Q: What surface does this minibinder cover on its target, holo-[acyl-carrier-protein] synthase from Hydrogenovibrio crunogenus?

Target sequence: MIVGIGTDLVEIARIAALMTKRNEVFAKRILAQQELERFKQHGQPEKFLAKRWAAKEAISKALGTGFTQGVCFTDMIIGHTDQGQPLIELTGKTAEIAQQLGIENWSISISDEAHYAVAFVIAESRS

Starting binder: KKFDFERFYDKMDKIKDKRTARFVIKLADFVSQAEDAGGDDLTFDMVREKARELANELPGDVKKEILKEIEKILKELE

Predicted starting complex, target first:
Amino acid sequence: MIVGIGTDLVEIARIAALMTKRNEVFAKRILAQQELERFKQHGQPEKFLAKRWAAKEAISKALGTGFTQGVCFTDMIIGHTDQGQPLIELTGKTAEIAQQLGIENWSISISDEAHYAVAFVIAESRS
Amino acid sequence: KKFDFERFYDKMDKIKDKRTARFVIKLADFVSQAEDAGGDDLTFDMVREKARELANELPGDVKKEILKEIEKILKELE
């Protein structure tokens, strides 16, 4: 059963501008520790960050909380399958809130093009 | 009095509360857009107003704390 859905659209140029003016502090505010190694290896860091921002905004919308009650970016880890499909893992207070809502499954799709990144997230319970 | 963009960003970088990370990014983005447009039109009161707008989504205690910290930063720049 669908508990919630979320979508977010991010302008890549705004992410790039923030990266140019700010050092690694900006990336560390968005990325969980587990995401930092892949970020360092990525050839297009502004696209990487834009996709993560869109994904994490969409997660907060699917939760129905936004960034209240202790829900935060660094509790959210965007992984991938061997085929490159994105996966969601939650930690900390954000995971506790998802569990209280009965959420057992997450689905995510992320796309980008020259100017925008978009994410779409579905949160599901068993029943 | 001229807005010191670099000093503002440096003080914002020191805010570590994870609950305000989105607020911090969005306020810095607002200031950055004004800097890219030349910077001459940005006032301290415009930054205060934007901070209040962005803080509306935060819990009441977090909102009070972050707005107090932003006011402290702006006073140090004035």

A: A mostly helical patch, where the target's hydrophobic Phe26, Ile30 and Trp53 lie alongside its basic Arg14, Lys21, Arg22 and Arg29. The binder meets it mainly through its first two helices. All structures and outcomes here come from computation, not measurement.

Q: In helix 2, binder Ile25 rests against that hydrophobic cluster, and Glu35 forms a salt bridge with target Lys21. What about leucine in place of Ile25 and arginine in place of Glu35?

A: The modelled interface deteriorates sharply, and no reliable pose emerges. Altered packing or repulsion from target Lys21 could be responsible. The starting design remains the incumbent, the best so far.

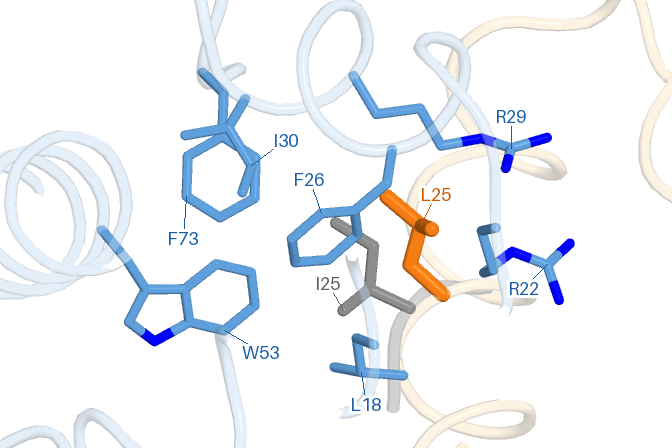
Leucine in place of binder Ile25, overlaid on the earlier pose near target Phe26, Ile30 and Trp53, with the old side chain gray, the new orange and target residues blue. Here and below, any dashes link polar atoms that lie close in one sampled model; the text counts only contacts that most of the models share.

Q: Binder Asp13 pairs with target Arg22 and Arg29, while loop residue Pro59 grazes target Gln69. How about tryptophan in place of Asp13 and glutamate in place of Pro59?

A: Predicted affinity is essentially unchanged, so the incumbent stays. Tryptophan lies against target Arg22, Val25, Phe26 and Arg29, and glutamate meets target Thr68. Losing the salt bridges and other packing on target Arg29 may cancel those gains.

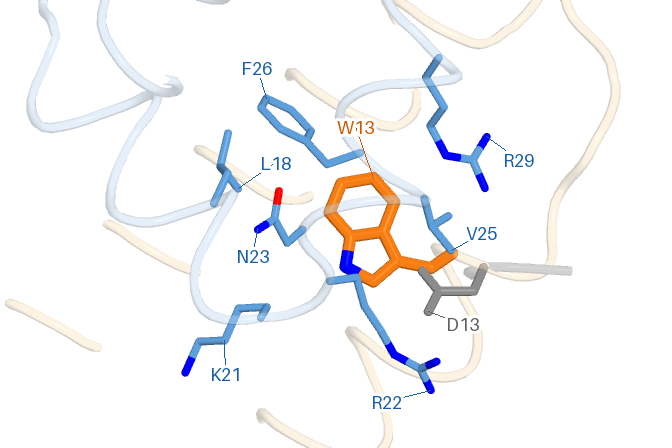
Tryptophan in place of binder Asp13, near target Arg22, Val25, Phe26 and Arg29.

Q: Suppose lysine in place of Asp13 faces those arginines, with phenylalanine in place of Asp29, which pairs with target Arg14?

A: That is expected to reduce affinity greatly. The candidate has no dependable placement, plausibly because a basic surface loses two acidic partners.

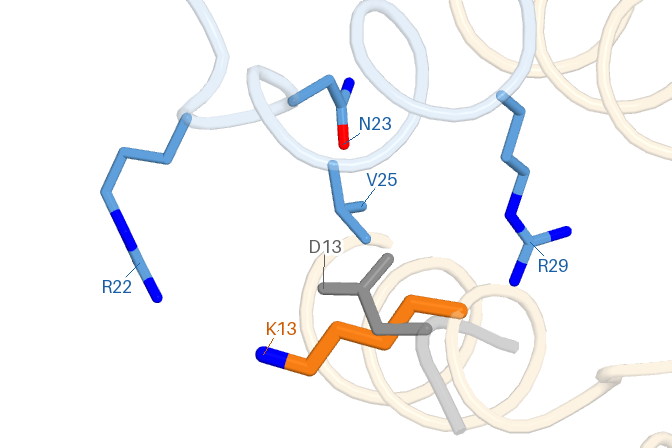
Lysine in place of binder Asp13, near target Arg22 and Arg29.

Q: On helix 2, Gln33 touches target Arg14 and Asp36 pairs with target Lys21. What follows from arginine in place of Gln33 and glutamate in place of Asp36?

A: The modelled interface improves, making this the incumbent. Binder Glu36 forms a salt bridge with target Arg14, which Arg33 also leans against despite their like charges. Glutamate's extra reach may help, though neither substitution is tested alone.

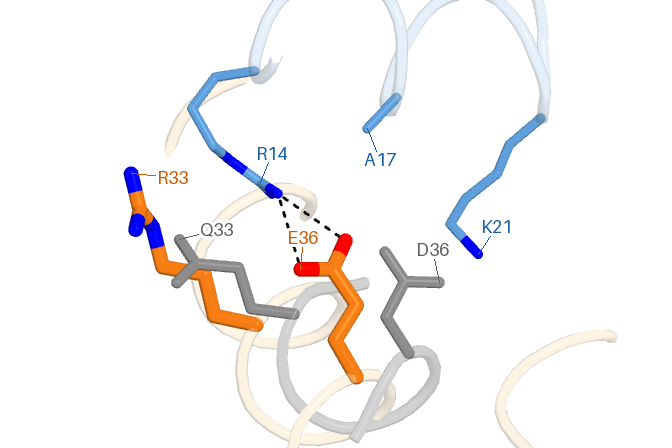
Arginine in place of binder Gln33 and glutamate in place of Asp36, near target Arg14 and Lys21.

Q: What about arginine in place of Glu35, the partner of target Lys21, with aspartate in place of binder Glu57, a loop residue skimming target Phe67 and Thr68?

A: Expected affinity falls steeply, with no credible pose. Both candidates carrying Arg35 fare badly, suggesting that positive charge is unwelcome beside target Lys21.

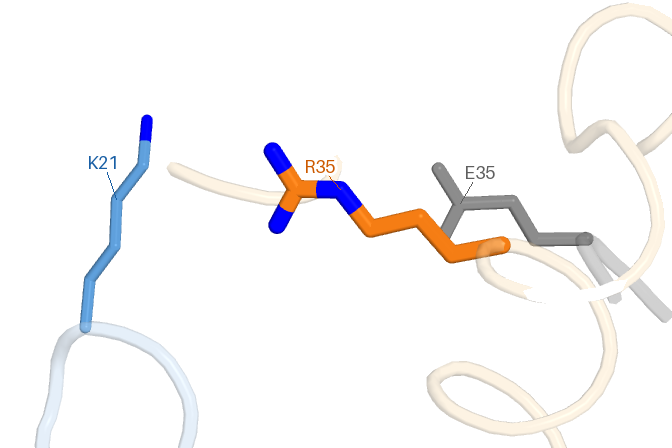
Arginine in place of binder Glu35, beside target Lys21.

Q: Take leucine in place of Ile25 at the hydrophobic cluster, methionine in place of Arg33 beside target Arg14, and threonine in place of Glu57 in the binder's loop. What happens?

A: The modelled interface deteriorates severely, leaving no trustworthy contacts to inspect. Leu25 recurs, so isoleucine's branching may suit the cluster better, but the accompanying substitutions prevent a firm conclusion.

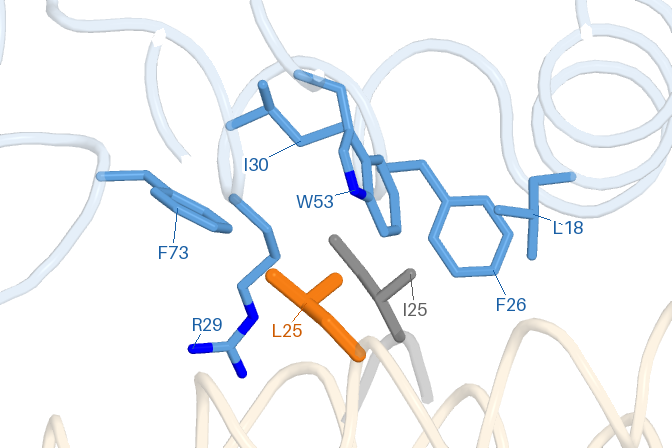
Leucine in place of binder Ile25, among target Phe26, Ile30 and Trp53.

Q: Glu6 on binder helix 1 pairs with target Arg22, as Glu36 does with target Arg14. How do methionine in place of Glu6 and arginine in place of Glu36 fare?

A: They are expected to reduce affinity substantially. Methionine only brushes target Arg22, and arginine hardly reaches target Ala17. The vanished salt bridges are the likely cost.

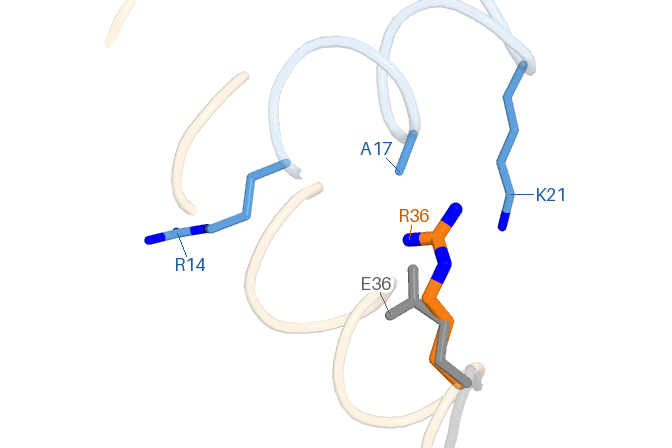
Arginine in place of binder Glu36, near target Arg14 and Ala17.

Q: Binder loop residue Ile15 makes a backbone hydrogen bond to target Arg29. What of arginine in place of Ile15, plus aspartate in place of Glu36 opposite target Arg14?

A: The modelled interface deteriorates. The backbone bond survives, but Asp36 scarcely contacts target Arg14, suggesting that length matters as well as charge.

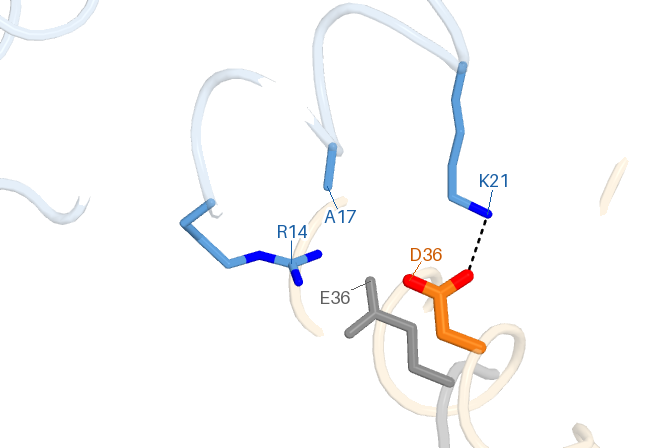
Aspartate in place of binder Glu36, near target Arg14 and Lys21.

Q: In the incumbent, Asp13 pairs with target Arg22 and touches target Val25. What about methionine in place of Asp13, with serine in place of the binder's lightly engaged Glu57?

A: Predicted affinity drops. Methionine fits against target Arg22, Val25 and Arg29, while serine stays marginal. The added packing probably fails to repay the lost salt bridge, even with a new one between binder Lys18 and target Asp75.

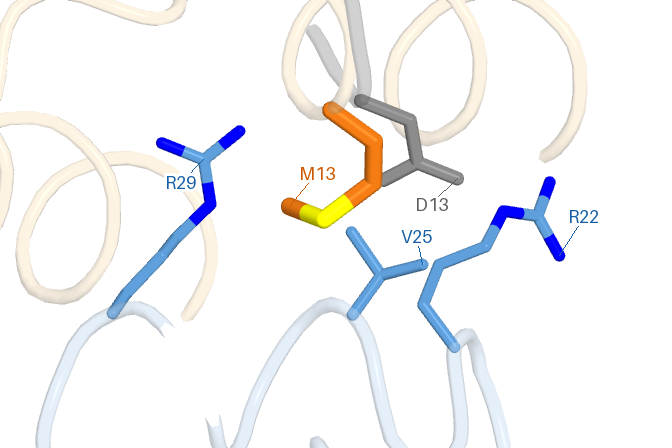
Methionine in place of binder Asp13, near target Arg22, Val25 and Arg29.

Q: And glutamine in place of both Glu6 and Glu36, the partners of target Arg22 and Arg14?

A: A large deterioration of the modelled interface follows. Binder Gln6 grazes target Arg22, and Gln36 hydrogen-bonds to target Arg14. Since glutamine roughly preserves size, charge appears important at one or both positions.

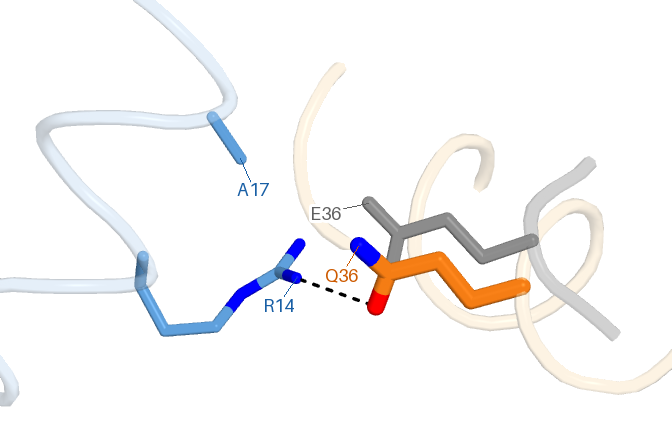
Glutamine in place of binder Glu36, near target Arg14 and Ala17.

Q: Binder Tyr9, Asp13 and Ile15 contact target Lys21, Arg22 and Arg29, respectively. What comes of glutamine in place of both Tyr9 and Asp13, with tryptophan in place of Ile15?

A: Together they are expected to reduce affinity sharply. Binder Gln9 makes no lasting contact, while Gln13 and Trp15 offer only backbone bonds to target Arg29. Lost aromatic packing and charge pairing may both contribute.

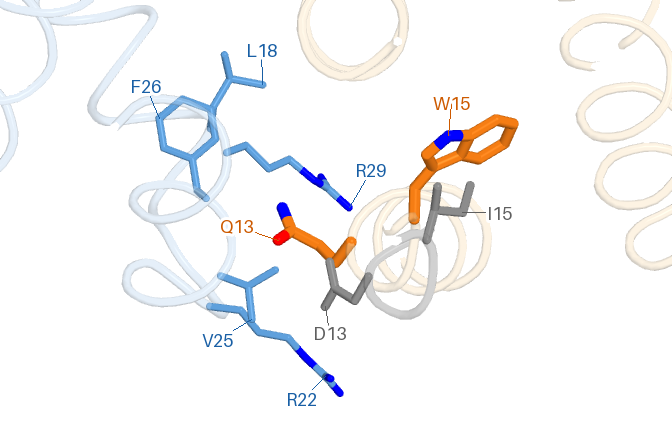
Glutamine in place of binder Asp13 and tryptophan in place of Ile15, near target Arg22 and Arg29.

Q: Binder Tyr9 rests on target Lys21, Lys18 on target Thr74, and the binder's Glu57 skims target Phe67 and Thr68. How about phenylalanine in place of Tyr9, proline in place of Lys18 and valine in place of Glu57?

A: This combination is expected to enhance affinity and becomes the incumbent. Phenylalanine settles against target Arg22 and valine against target Thr68, while proline makes little contact. Nonpolar packing may help, or proline may steady the start of helix 2.

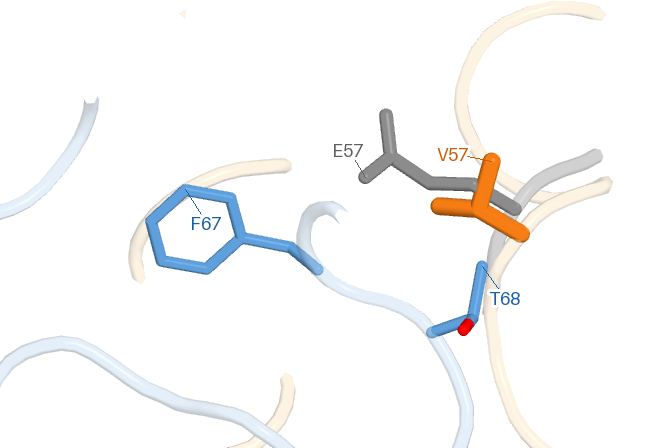
Valine in place of binder Glu57, near target Phe67 and Thr68.

Q: Binder Pro18 brushes target Cys72 and Thr74, while binder Arg33 and Glu36 meet target Arg14. What about tyrosine in place of Pro18, glutamate in place of Arg33 and aspartate in place of Glu36?

A: The modelled interface deteriorates greatly. Yet tyrosine contacts target Cys72, both acids pair with target Arg14, and Asp36 also bridges to target Lys21. These contacts do not explain the result.

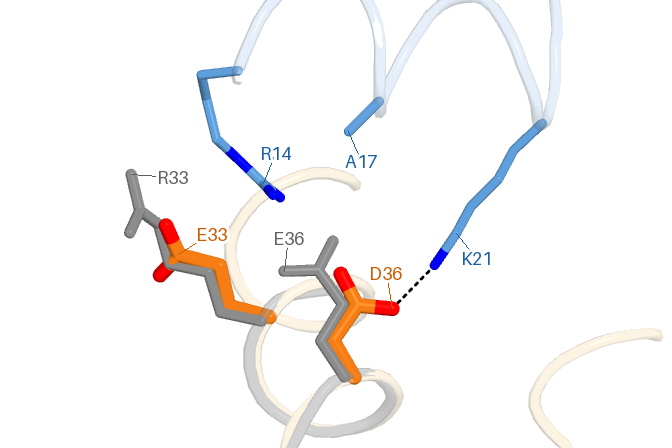
Glutamate in place of binder Arg33 and aspartate in place of Glu36, near target Arg14 and Lys21.

Q: The binder's own Arg22 pairs with the target's Glu57 and lies against its Phe67 and Phe73. Binder Asp29 and Glu36 hold target Arg14. What happens with asparagine in place of Arg22, glutamine in place of Asp29 and alanine in place of Glu36?

A: Predicted affinity plunges, and the binder cannot be placed reliably. Removing charge pairs at both ends of helix 2 is the probable cause.

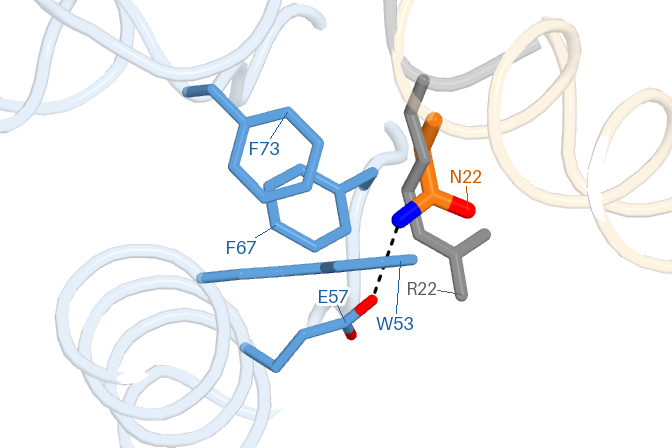
Asparagine in place of binder Arg22, near target Trp53, Glu57, Phe67 and Phe73.

Q: Binder Phe9 touches target Arg22, and Val57 touches target Thr68. What if they revert, with tyrosine in place of Phe9 and glutamate in place of Val57?

A: The modelled interface holds about level, and the incumbent stays. Tyrosine returns to target Lys21, and glutamate just grazes target Thr68. This hints that the retained Pro18 matters to the earlier gain.

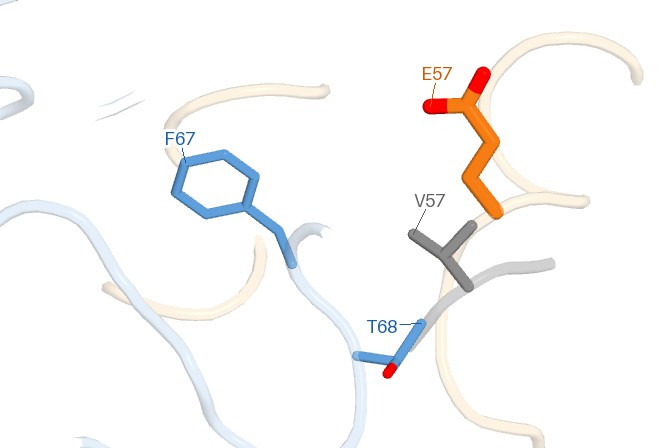
Glutamate in place of binder Val57, near target Phe67 and Thr68.

Q: Binder Asp10 pairs with target Arg22, and Ser32 hydrogen-bonds to target Arg14. What about serine in place of Asp10 and phenylalanine in place of Ser32?

A: A steep reduction in affinity is expected. Serine hardly reaches target Arg22, and phenylalanine lies against target Ala17 and Lys21, apparently a poor trade for the polar bonds.

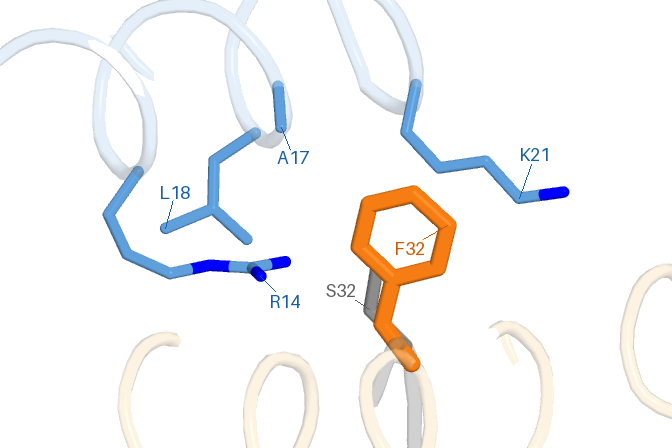
Phenylalanine in place of binder Ser32, near target Arg14, Ala17 and Lys21.

Q: Binder Ala28 brushes target Leu18, and Lys72 on binder helix 4 has no stable target contact. How do asparagine in place of Ala28 and arginine in place of Lys72 fare?

A: The modelled interface improves, and this candidate takes over as incumbent. Asparagine still only skims target Leu18 and arginine finds no steady partner, so the contacts leave the gain unexplained.

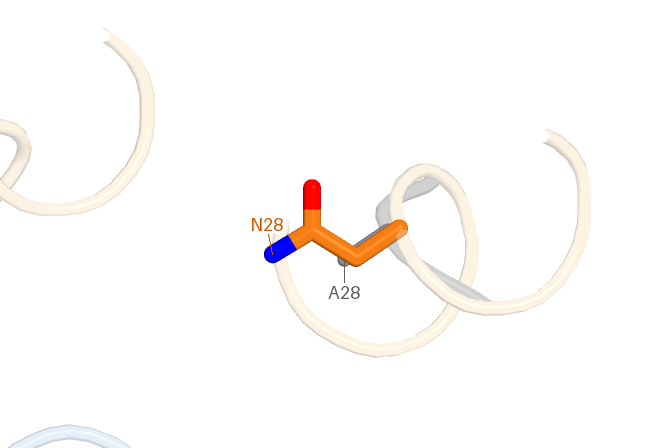
Asparagine in place of binder Ala28, with no target residue close enough to draw.

Q: Which design is best overall?

A: That incumbent, with this sequence: KKFDFERFFDKMDKIKDPRTARFVIKLNDFVSRAEEAGGDDLTFDMVREKARELANVLPGDVKKEILKEIERILKELE

It carries Phe9, Pro18, Asn28, Arg33, Glu36, Val57 and Arg72. Its interface is confidently modelled and predicted to be far better than the starting one.

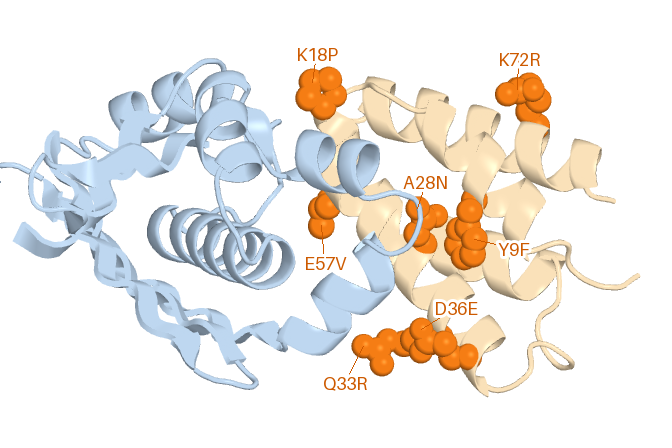
The final complex, with the target pale blue, the binder pale orange and side chains that differ from the start as orange spheres.

Q: What does this target want from a binder?

A: The predictions favor acids facing its basic residues: binder Glu6, Asp10 and Asp13 around target Arg22, and binder Asp29 and the longer Glu36 at target Arg14, supported by the binder's small, polar Ser32. Binder Ile25 supplies the hydrophobic centre, binder Arg22 pairs with target Glu57, and binder Met12 and Ile15 make backbone bonds to target Arg29. Proline seems to suit binder position 18.

They disfavor candidates that neutralize or reverse those acids, shorten Glu36, or put leucine at binder position 25, phenylalanine at 32 or arginine at 35, although tryptophan at 13 appears tolerated. Because substitutions come in groups, each individual preference remains an inference.